The target is the PRD domain of the transcription antiterminator LicT from Bacillus subtilis.

Target sequence: NIINITKVMQEILSIVKYHFKIEFNEESLHYYRFVTHLKFFAQRLFNGTHMESQDDFLLDTVKEKYHRAYECTKKIQTYIEREYEHKLTSDELLYLTIHIERVVKQA

Starting antibody Fv, numbered sequentially along each chain: VH: QITLKESGPTLVKPTQTLTLTCTVSGFDRDRLSVNWIRQPPGKALEWLGVIMITGVPQYNAAFMSRLTITKDNSKNQVVLTMNNMDPVDTATYYCARFNDSTSSNAWAYWGQGTLVTVSS VL: DIQMTQSPSSLSASVGDRVTITCKASQDVNKDLAWYQQKPGKAPKLLIYDASTRATGVPDRFSGSGYGTDFTFTISSLQPEDIATYFCQQYLSFPRTFGQGTKLEIK

The predicted pose of the binder on its target:
């Protein structure tokens, strides 16, 4: 699963790079945290674990505030849900959006 | 438009390895994904696993130690290998997949199934 | 694993009757619930997906409803060709799991 985890992480990073037309600052703390988050996300994906969302309110706030990052998250959602047959929760969408926003502002 | 067909042996001895092939006909060579399901006679369906479009497999933990699913996109074929067969593994084996034209992962396409009997 | 419990396990009805089958999930499966029809010696056929959407070519007499843990499948006016076993199946999480089936007979 290490090879598969790395593959998912690279696919997601590519979606972000293409969406924003950027190169990552791979020495930044935000990049390190994003990559670490992606690793745990990929691990949950391959373990088949599905975490319940507590509250959609935070996601609604983040959609409005970070709408470009959220649009990128929607591309990731569409890709993952079809290609890995795994539905993402509101919490997973929320955390992806926040991490993308932070890493893109530092790029 | 998409059709699936299971092929392989119908009789296997205990401890032997079962190899089944699912051949997919249609226009999605690059998007090949197949789930394997079995149904013991008179019993409920059991999901065995999937090989995804990306080539990543997922297995039911109950079978994981003896189950391998692989694919060859160029041949539109998915192969199920199940080691150490036992008479309780006697079942009809199906391959199935979603309709790529919908956003749902429900299985719109099923093969006809193949009965595999495990006996001495 | 998410357990799917169907009720009843069998039922007998007359042509023209309304038939109702229920399916209960041990955990929330959102709308990711399908209903299949399986005739003797045949593969299952998808009738309903996403809890309530009829698959292509499925007659109007078949319908589904529900969200979360409690789901209902209905045949509004039973026809002779509807003799079959009906299964629910969740596809929110791995492993994918099925109800035990409901055997429907015509009296």
């Amino acid at each position: 699963n290490i090879i598969n985890i790395t593959k998912v992480m690279q696919e997601i990073l590519s979606i972000v790079k293409y969406h924003f037309k950027i190169e990552f600052n791979e020495e930044s703390l935000h990049y390190y945290r994003f990559v670490t988050h992606l690793k745990f996300f990929a691990q949950r994906l391959f373990n088949g674990t599905h975490m319940e969302s507590q509250d959609d309110f935070l996601l609604d706030t983040v959609k409005e505030k970070y709408h470009r990052a959220y649009e990128c998250t929607k591309k990731i959602q569409t890709y993952i849900e079809r290609e890995y047959e795994h539905k993402l929760t509101s919490d997973e969408l929320l955390y992806l959006t926040i991490h993308i926003e932070r890493v893109v502002k530092q790029a | 438009q998409i059709t699936l067909k299971e092929s392989g042996p119908t009789l296997v001895k205990p401890t032997q390895t079962l190899t089944l092939t699912c051949t997919v006909s249609g226009f999605d060579r690059d998007r090949l994904s197949v789930n394997w399901i079995r149904q013991p006679p008179g019993k409920a369906l059991e999901w065995l696993g999937v090989i995804m479009i990306t080539g990543v497999p997922q297995y039911n933990a109950a079978f994981m130690s003896r189950l391998t699913i692989t694919k060859d996109n160029s041949k539109n074929q998915v192969v199920l290998t199940m080691n150490n067969m036992d008479p309780v593994d006697t079942a009809t084996y199906y391959c199935a997949r979603f309709n790529d034209s919908t956003s749902s992962n429900a299985w719109a396409y099923w093969g006809q199934g193949t009965l595999v009997t495990v006996s001495s | 694993d998410i357990q799917m419990t169907q009720s009843p396990s069998s039922l007998s009805a007359s042509v023209g009757d309304r038939v109702t089958i229920t399916c209960k999930a041990s955990q929330d499966v959102n709308k990711d619930l399908a209903w299949y029809q399986q005739k003797p010696g045949k593969a299952p056929k998808l009738l309903i997906y996403d809890a309530s959407t009829r698959a292509t070519g499925v007659p109007d007499r078949f319908s589904g409803s529900g969200y979360g843990t409690d789901f209902t499948f209905t045949i509004s006016s039973l026809q002779p060709e509807d003799i079959a076993t009906y299964f629910c199946q969740q596809y929110l999480s791995f492993p994918r799991t099925f109800g035990q089936g409901t055997k429907l007979e015509i009296k």

All structures and outcomes here are computed predictions, and none has been measured in an experiment.

True or false: would heavy D100E cost the antibody some of its binding?

Result: False; predicted binding improves, and this design becomes the incumbent. In CDR-H3, heavy D100 forms a salt bridge with target R82, whereas the longer glutamate hydrogen-bonds to it through its own backbone. Heavy N35 and light F94 pick up contacts with target E85, and heavy R31 no longer sits near the like charge of target R82. These changes may outweigh some lost packing by heavy I53.

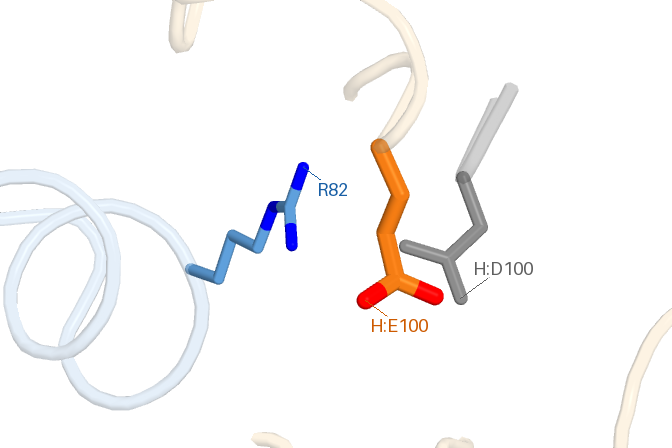
Heavy D100E beside target R82, with the old side chain in gray, the new one in orange and the target in blue. In every panel, a dashed line is a polar contact in that particular model; only those that persist from model to model count as bonds in the text.

Is the heavy M52A variant going to bind the target worse?

Result: Yes, it is predicted to bind worse than the incumbent. This CDR-H2 methionine rests against target Y84. Alanine touches both target Y84 and E85, but the pose shifts: heavy V56 and Q58 let go of target F46, and heavy N35 loses its hydrogen bond to target E85. The cost seems to lie in that rearrangement.

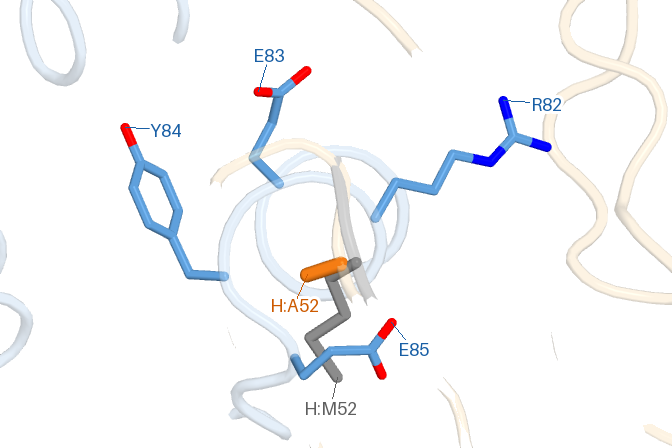
Heavy M52A near target R82, E83, Y84 and E85, with the old binder laid onto the new pose.

Is the heavy S103W version a better binder than the incumbent?

Result: No, it is modelled as a far poorer binder. The backbone of heavy S103, in CDR-H3, hydrogen-bonds to target K87. With tryptophan, the antibody cannot be placed reliably on the target, perhaps because the loop has no room for so large a ring.

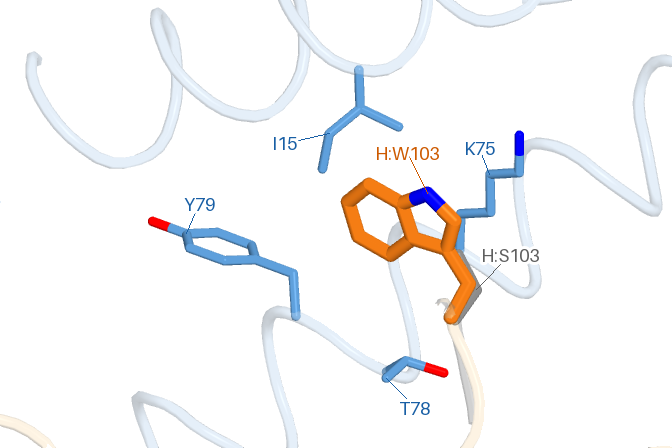
Heavy S103W with target I15, K75, T78 and Y79, the old binder overlaid on the new pose.

Would light R96Y be a gain or a loss for binding?

Result: A large predicted loss. From CDR-L3, light R96 donates a hydrogen bond to the backbone of target E85, and the tyrosine design has no dependable pose. Arginine's reach and positive charge probably suit this acidic spot in a way that a rigid, neutral ring cannot.

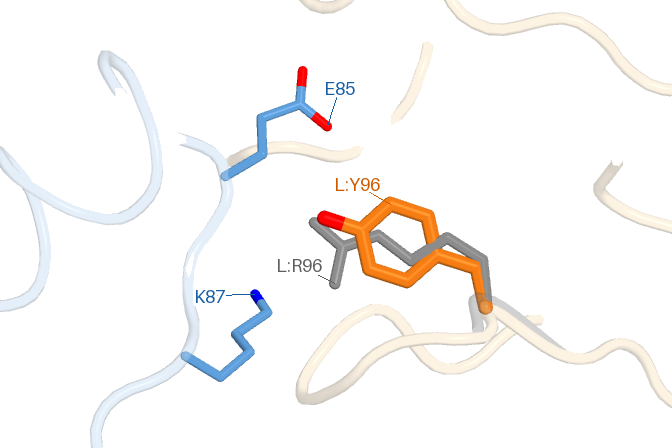
Light R96Y with target E85 and K87, the old binder overlaid on the new pose.

Does heavy R31D weaken or strengthen binding?

Result: It sharply weakens predicted binding. Heavy R31, in CDR-H1, makes a salt bridge with target E83. Aspartate would set one negative charge against another, a plausible reason why no convincing complex emerges.

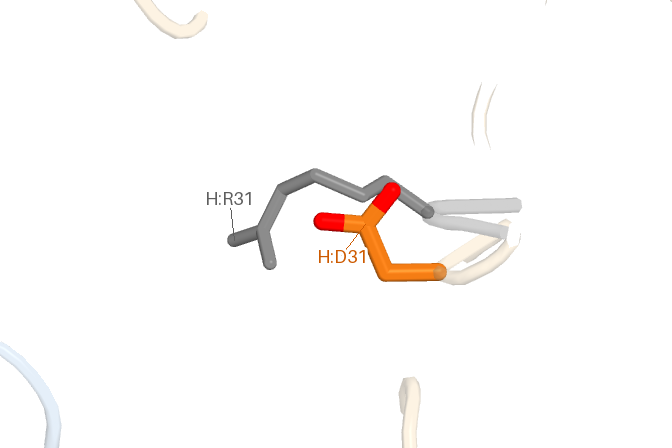
Heavy R31D, with the old binder laid onto the new pose and no target residue close enough to draw.

Heavy N35R would impair recognition of the target. True?

Result: Not true; predicted recognition stays steady, and the incumbent stands. At this CDR-H1 position, a hydrogen bond to target E85 becomes a salt bridge. Heavy I53 and E100 gain packing, but heavy F98 and N105 lose theirs against target E85, as does light D32 against target K87. The gains and losses appear to cancel.

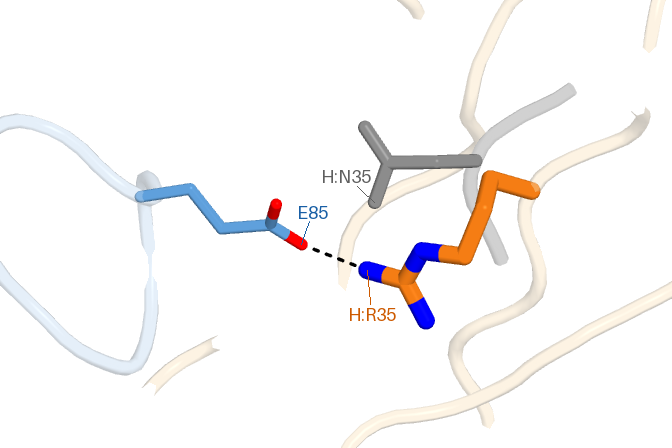
Heavy N35R beside target E85.

True or false: would light N30L give up some binding?

Result: True, predicted binding drops. Neither asparagine nor leucine makes a steady target contact from this CDR-L1 position, so there is no direct explanation. Farther away, heavy N35, E100 and N105 lose hydrogen bonds while heavy I53 and T54 gain contacts, which suggests an indirect effect.

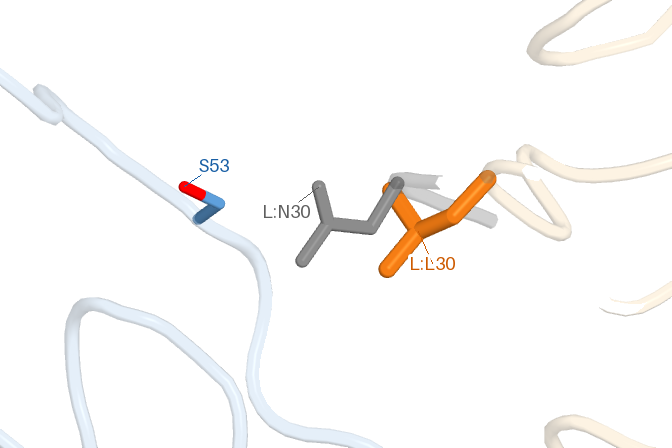
Light N30L with target S53.

Will the light L92S variant bind worse?

Result: No, it is expected to bind about equally, and leucine stays. In CDR-L3, light L92 lies against target H50 and K87. Serine trades that packing for a hydrogen bond to target H50, which the backbone of light D28 also engages, while light K31 comes near the like charge of target K87. Either a greasy or a small polar side chain seems workable here.

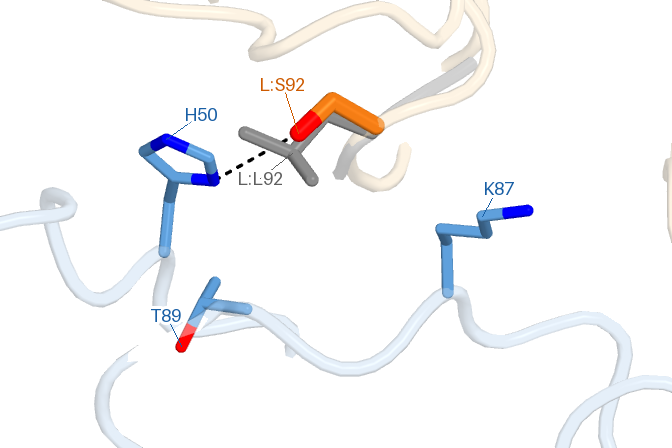
Light L92S with target H50, K87 and T89.

Does light F94H make a better binder than the incumbent?

Result: No, the two are predicted to be on par, so the substitution is set aside. Light F94, in CDR-L3, touches target G48 and E85 and shares a backbone hydrogen bond with that glycine. Histidine keeps only the packing on target G48. With several heavy-chain contacts also reshuffled, a ring against the glycine may be enough.

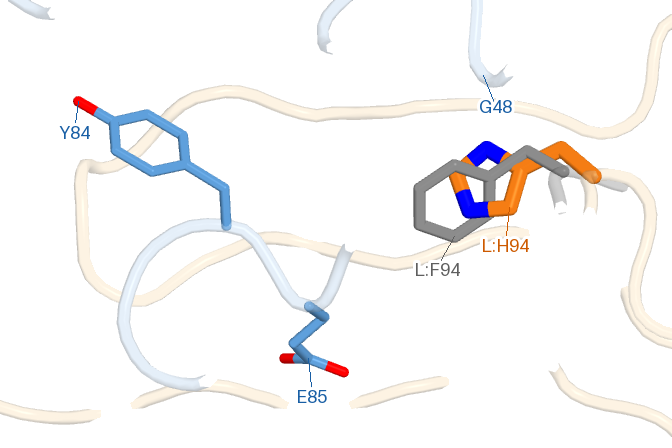
Light F94H with target G48, Y84 and E85.

Is heavy N105K a gain or a loss for binding?

Result: A severe loss in computed binding. Heavy N105, in CDR-H3, hydrogen-bonds to the backbone of target E81 and leans on target E85. Lysine leaves the binding pose uncertain. Acidic neighbours might seem to welcome it, but it may be too long for the space, and target K87 is also nearby.

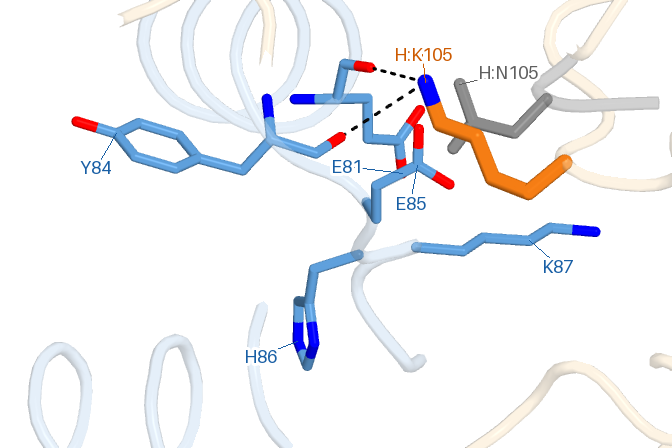
Heavy N105K among target E81, Y84, E85, H86 and K87.

Does light D32Y weaken or strengthen binding?

Result: It greatly strengthens predicted binding, and joins heavy D100E in the incumbent. The aspartate in CDR-L1 packs against target K87. Tyrosine keeps that contact and reaches target Q77 with a hydrogen bond, its ring probably offering a good surface for the lysine's hydrocarbon stem. Heavy E100 and S103 also add contacts with target R82, although the glutamate now sits near the like charge of target E83.

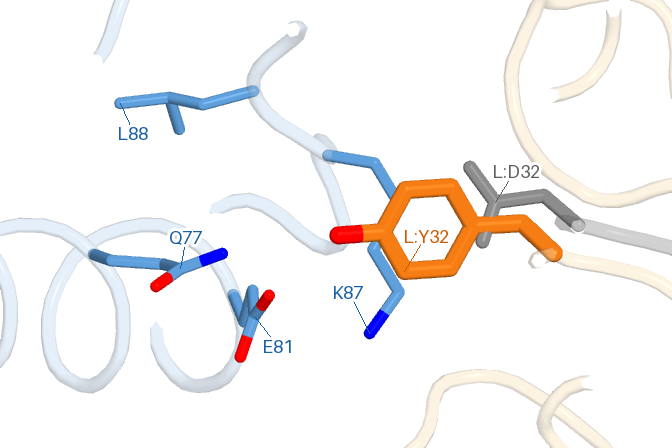
Light D32Y with target Q77, E81, K87 and L88.

Heavy N105L would impair recognition of the target. True?

Result: Not true; modelled recognition holds level, and the incumbent keeps asparagine. Leucine gives up the hydrogen bond to the backbone of target E81, but still packs against target E85 and K87 and adds H86. Heavy E100 and S103 lose their hydrogen bonds to target R82. Set beside the lysine design, this suggests that a neutral side chain of modest size matters more than asparagine's hydrogen bond.

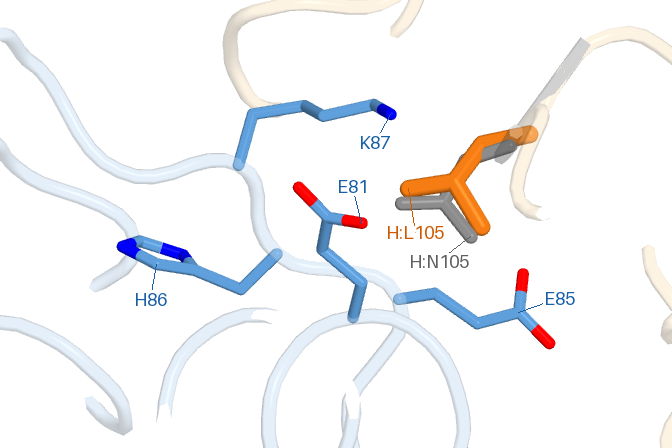
Heavy N105L among target E81, E85, H86 and K87.

True or false: would heavy R31L cost some binding?

Result: True, and the predicted loss is large. Leucine cannot form arginine's salt bridge with target E83, and no trustworthy pose is found. Since a neutral replacement fares badly, as the acidic one does, the positive side chain itself appears to be important.

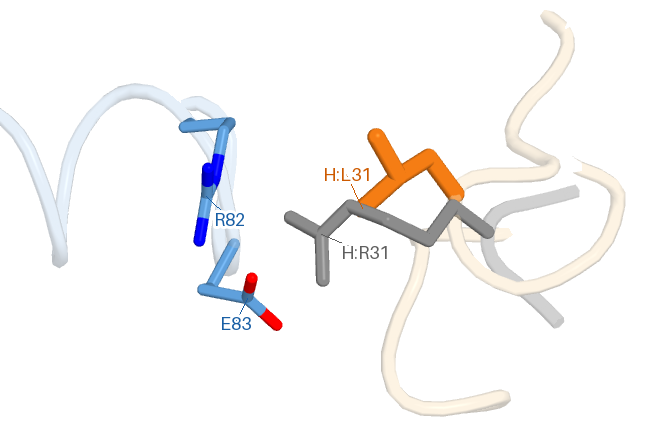
Heavy R31L with target R82 and E83.

Is the light F94Y variant going to bind worse?

Result: No, predicted binding is about equal, and phenylalanine remains. In the current incumbent, light F94 rests on target E85. Tyrosine hydrogen-bonds to that residue's backbone and packs against target G48. New hydrogen bonds also link heavy Q58 to target L45, and light N30 and Y67 to target S90. They bring no clear benefit, possibly because polar groups must shed water to form them.

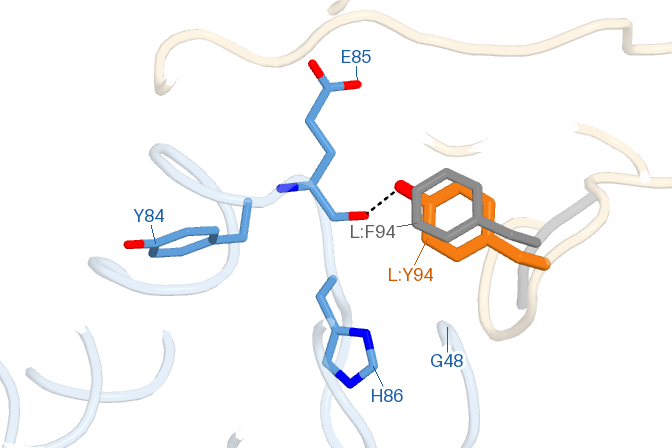
Light F94Y with target G48, Y84, E85 and H86.

Is the heavy F98H version a better binder than the incumbent?

Result: No, it is predicted to be much poorer. Heavy F98, in CDR-H3, lies against target R82 and E85. Histidine still touches target E85 and even hydrogen-bonds to it, but both this position and heavy E100 stop packing against target R82. The larger, more hydrophobic ring seems worth more than the added polar bond.

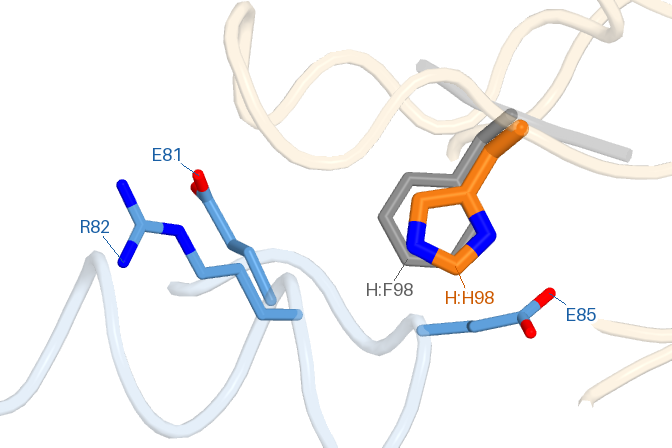
Heavy F98H with target E81, R82 and E85.

Would heavy I53Y be a gain or a loss for binding?

Result: A steep predicted loss. Heavy I53, in CDR-H2, only grazes target R82 and E83, yet with tyrosine the complex has no well-defined arrangement. A faint contact need not mean spare room, and the ring may crowd the target or distort its own loop.

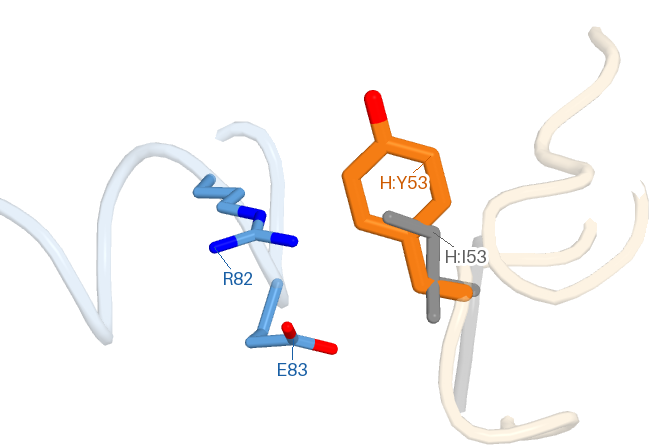
Heavy I53Y with target R82 and E83.

With light Y32 now in place, does heavy M52A weaken or strengthen binding?

Result: It strengthens predicted binding and is carried into the incumbent. Alanine keeps methionine's contact with target Y84. Heavy I53 now packs against target E83 and heavy T54 hydrogen-bonds to that residue's backbone, while light F94 loses touch with target E85. The smaller side chain may let CDR-H2 settle closer. The earlier alanine design differs only in lacking light D32Y, so the effect depends on that substitution, perhaps because the tyrosine steadies the pose.

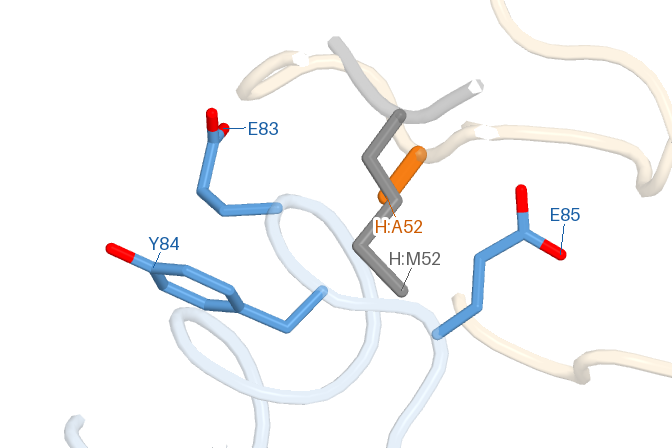
Heavy M52A with target E83, Y84 and E85.

Heavy N105Y would impair recognition of the target. True?

Result: True, predicted recognition is badly impaired. Tyrosine keeps asparagine's hydrogen bond to the backbone of target E81 and adds contacts with target R82, but stops packing against target E85. Heavy N35 also loses its bond to target E85, and heavy I53 and T54 give up part of their hold on target E83. The bulky ring appears to win local contacts at its neighbours' expense.

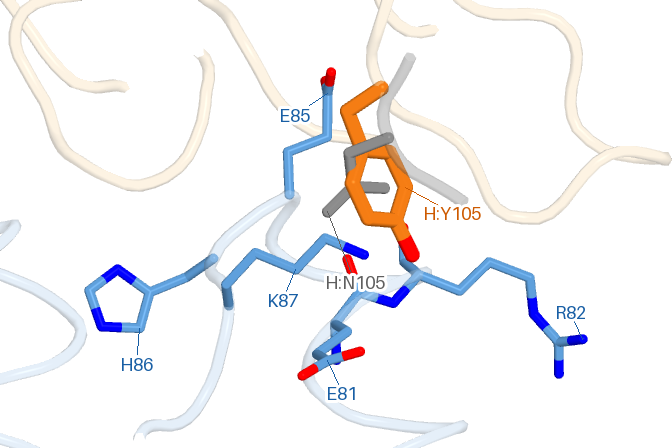
Heavy N105Y among target E81, R82, E85, H86 and K87.

The best design overall carries heavy M52A, heavy D100E and light D32Y. It is predicted to bind far better than the starting antibody, and its interface is modelled with confidence.

Final sequence: VH: QITLKESGPTLVKPTQTLTLTCTVSGFDRDRLSVNWIRQPPGKALEWLGVIAITGVPQYNAAFMSRLTITKDNSKNQVVLTMNNMDPVDTATYYCARFNESTSSNAWAYWGQGTLVTVSS VL: DIQMTQSPSSLSASVGDRVTITCKASQDVNKYLAWYQQKPGKAPKLLIYDASTRATGVPDRFSGSGYGTDFTFTISSLQPEDIATYFCQQYLSFPRTFGQGTKLEIK

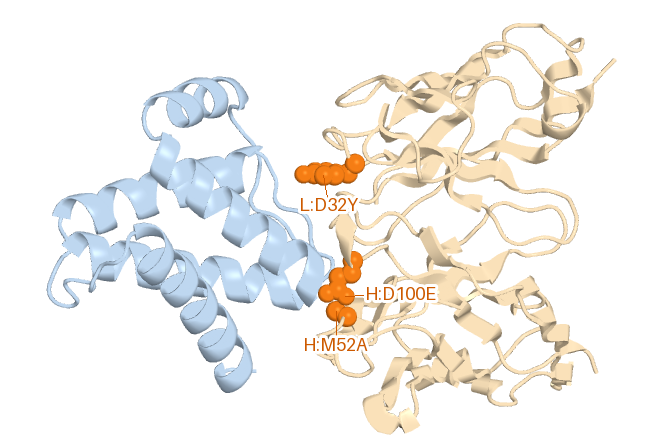
The whole final complex, with the target in pale blue, the binder in pale orange and the side chains that differ from the start as orange spheres.

The predictions favor a binder that surrounds the target's stretch from E81 to K87. Its acidic residues call for positive charges and hydrogen-bond donors: heavy R31 pairs with target E83, light R96 bonds to the backbone of target E85, and heavy S33 and N35 also hydrogen-bond to that glutamate. Its long basic side chains are well served by aromatic rings, with heavy F98 against target R82, and light Y32 against target K87 while reaching Q77. Glutamate is preferred to aspartate at heavy 100.

Around these anchors, the predictions favor a close fit. Alanine at heavy 52 helps once light Y32 is present, with heavy I53 and T54 holding target E83, and heavy V56 and Q58 holding target F46. Heavy 105 suits a neutral, medium-sized residue such as asparagine or leucine. There is more freedom at light 92, which accepts leucine or serine, at light 94, which accepts each ring tried, and at heavy 35, which tolerates arginine.

The changes to avoid, by these predictions, are giving up the arginines at heavy 31 and light 96, swapping heavy F98 for histidine, putting lysine at heavy 105 or leucine at light 30, and introducing large rings at heavy 53, 103 or 105.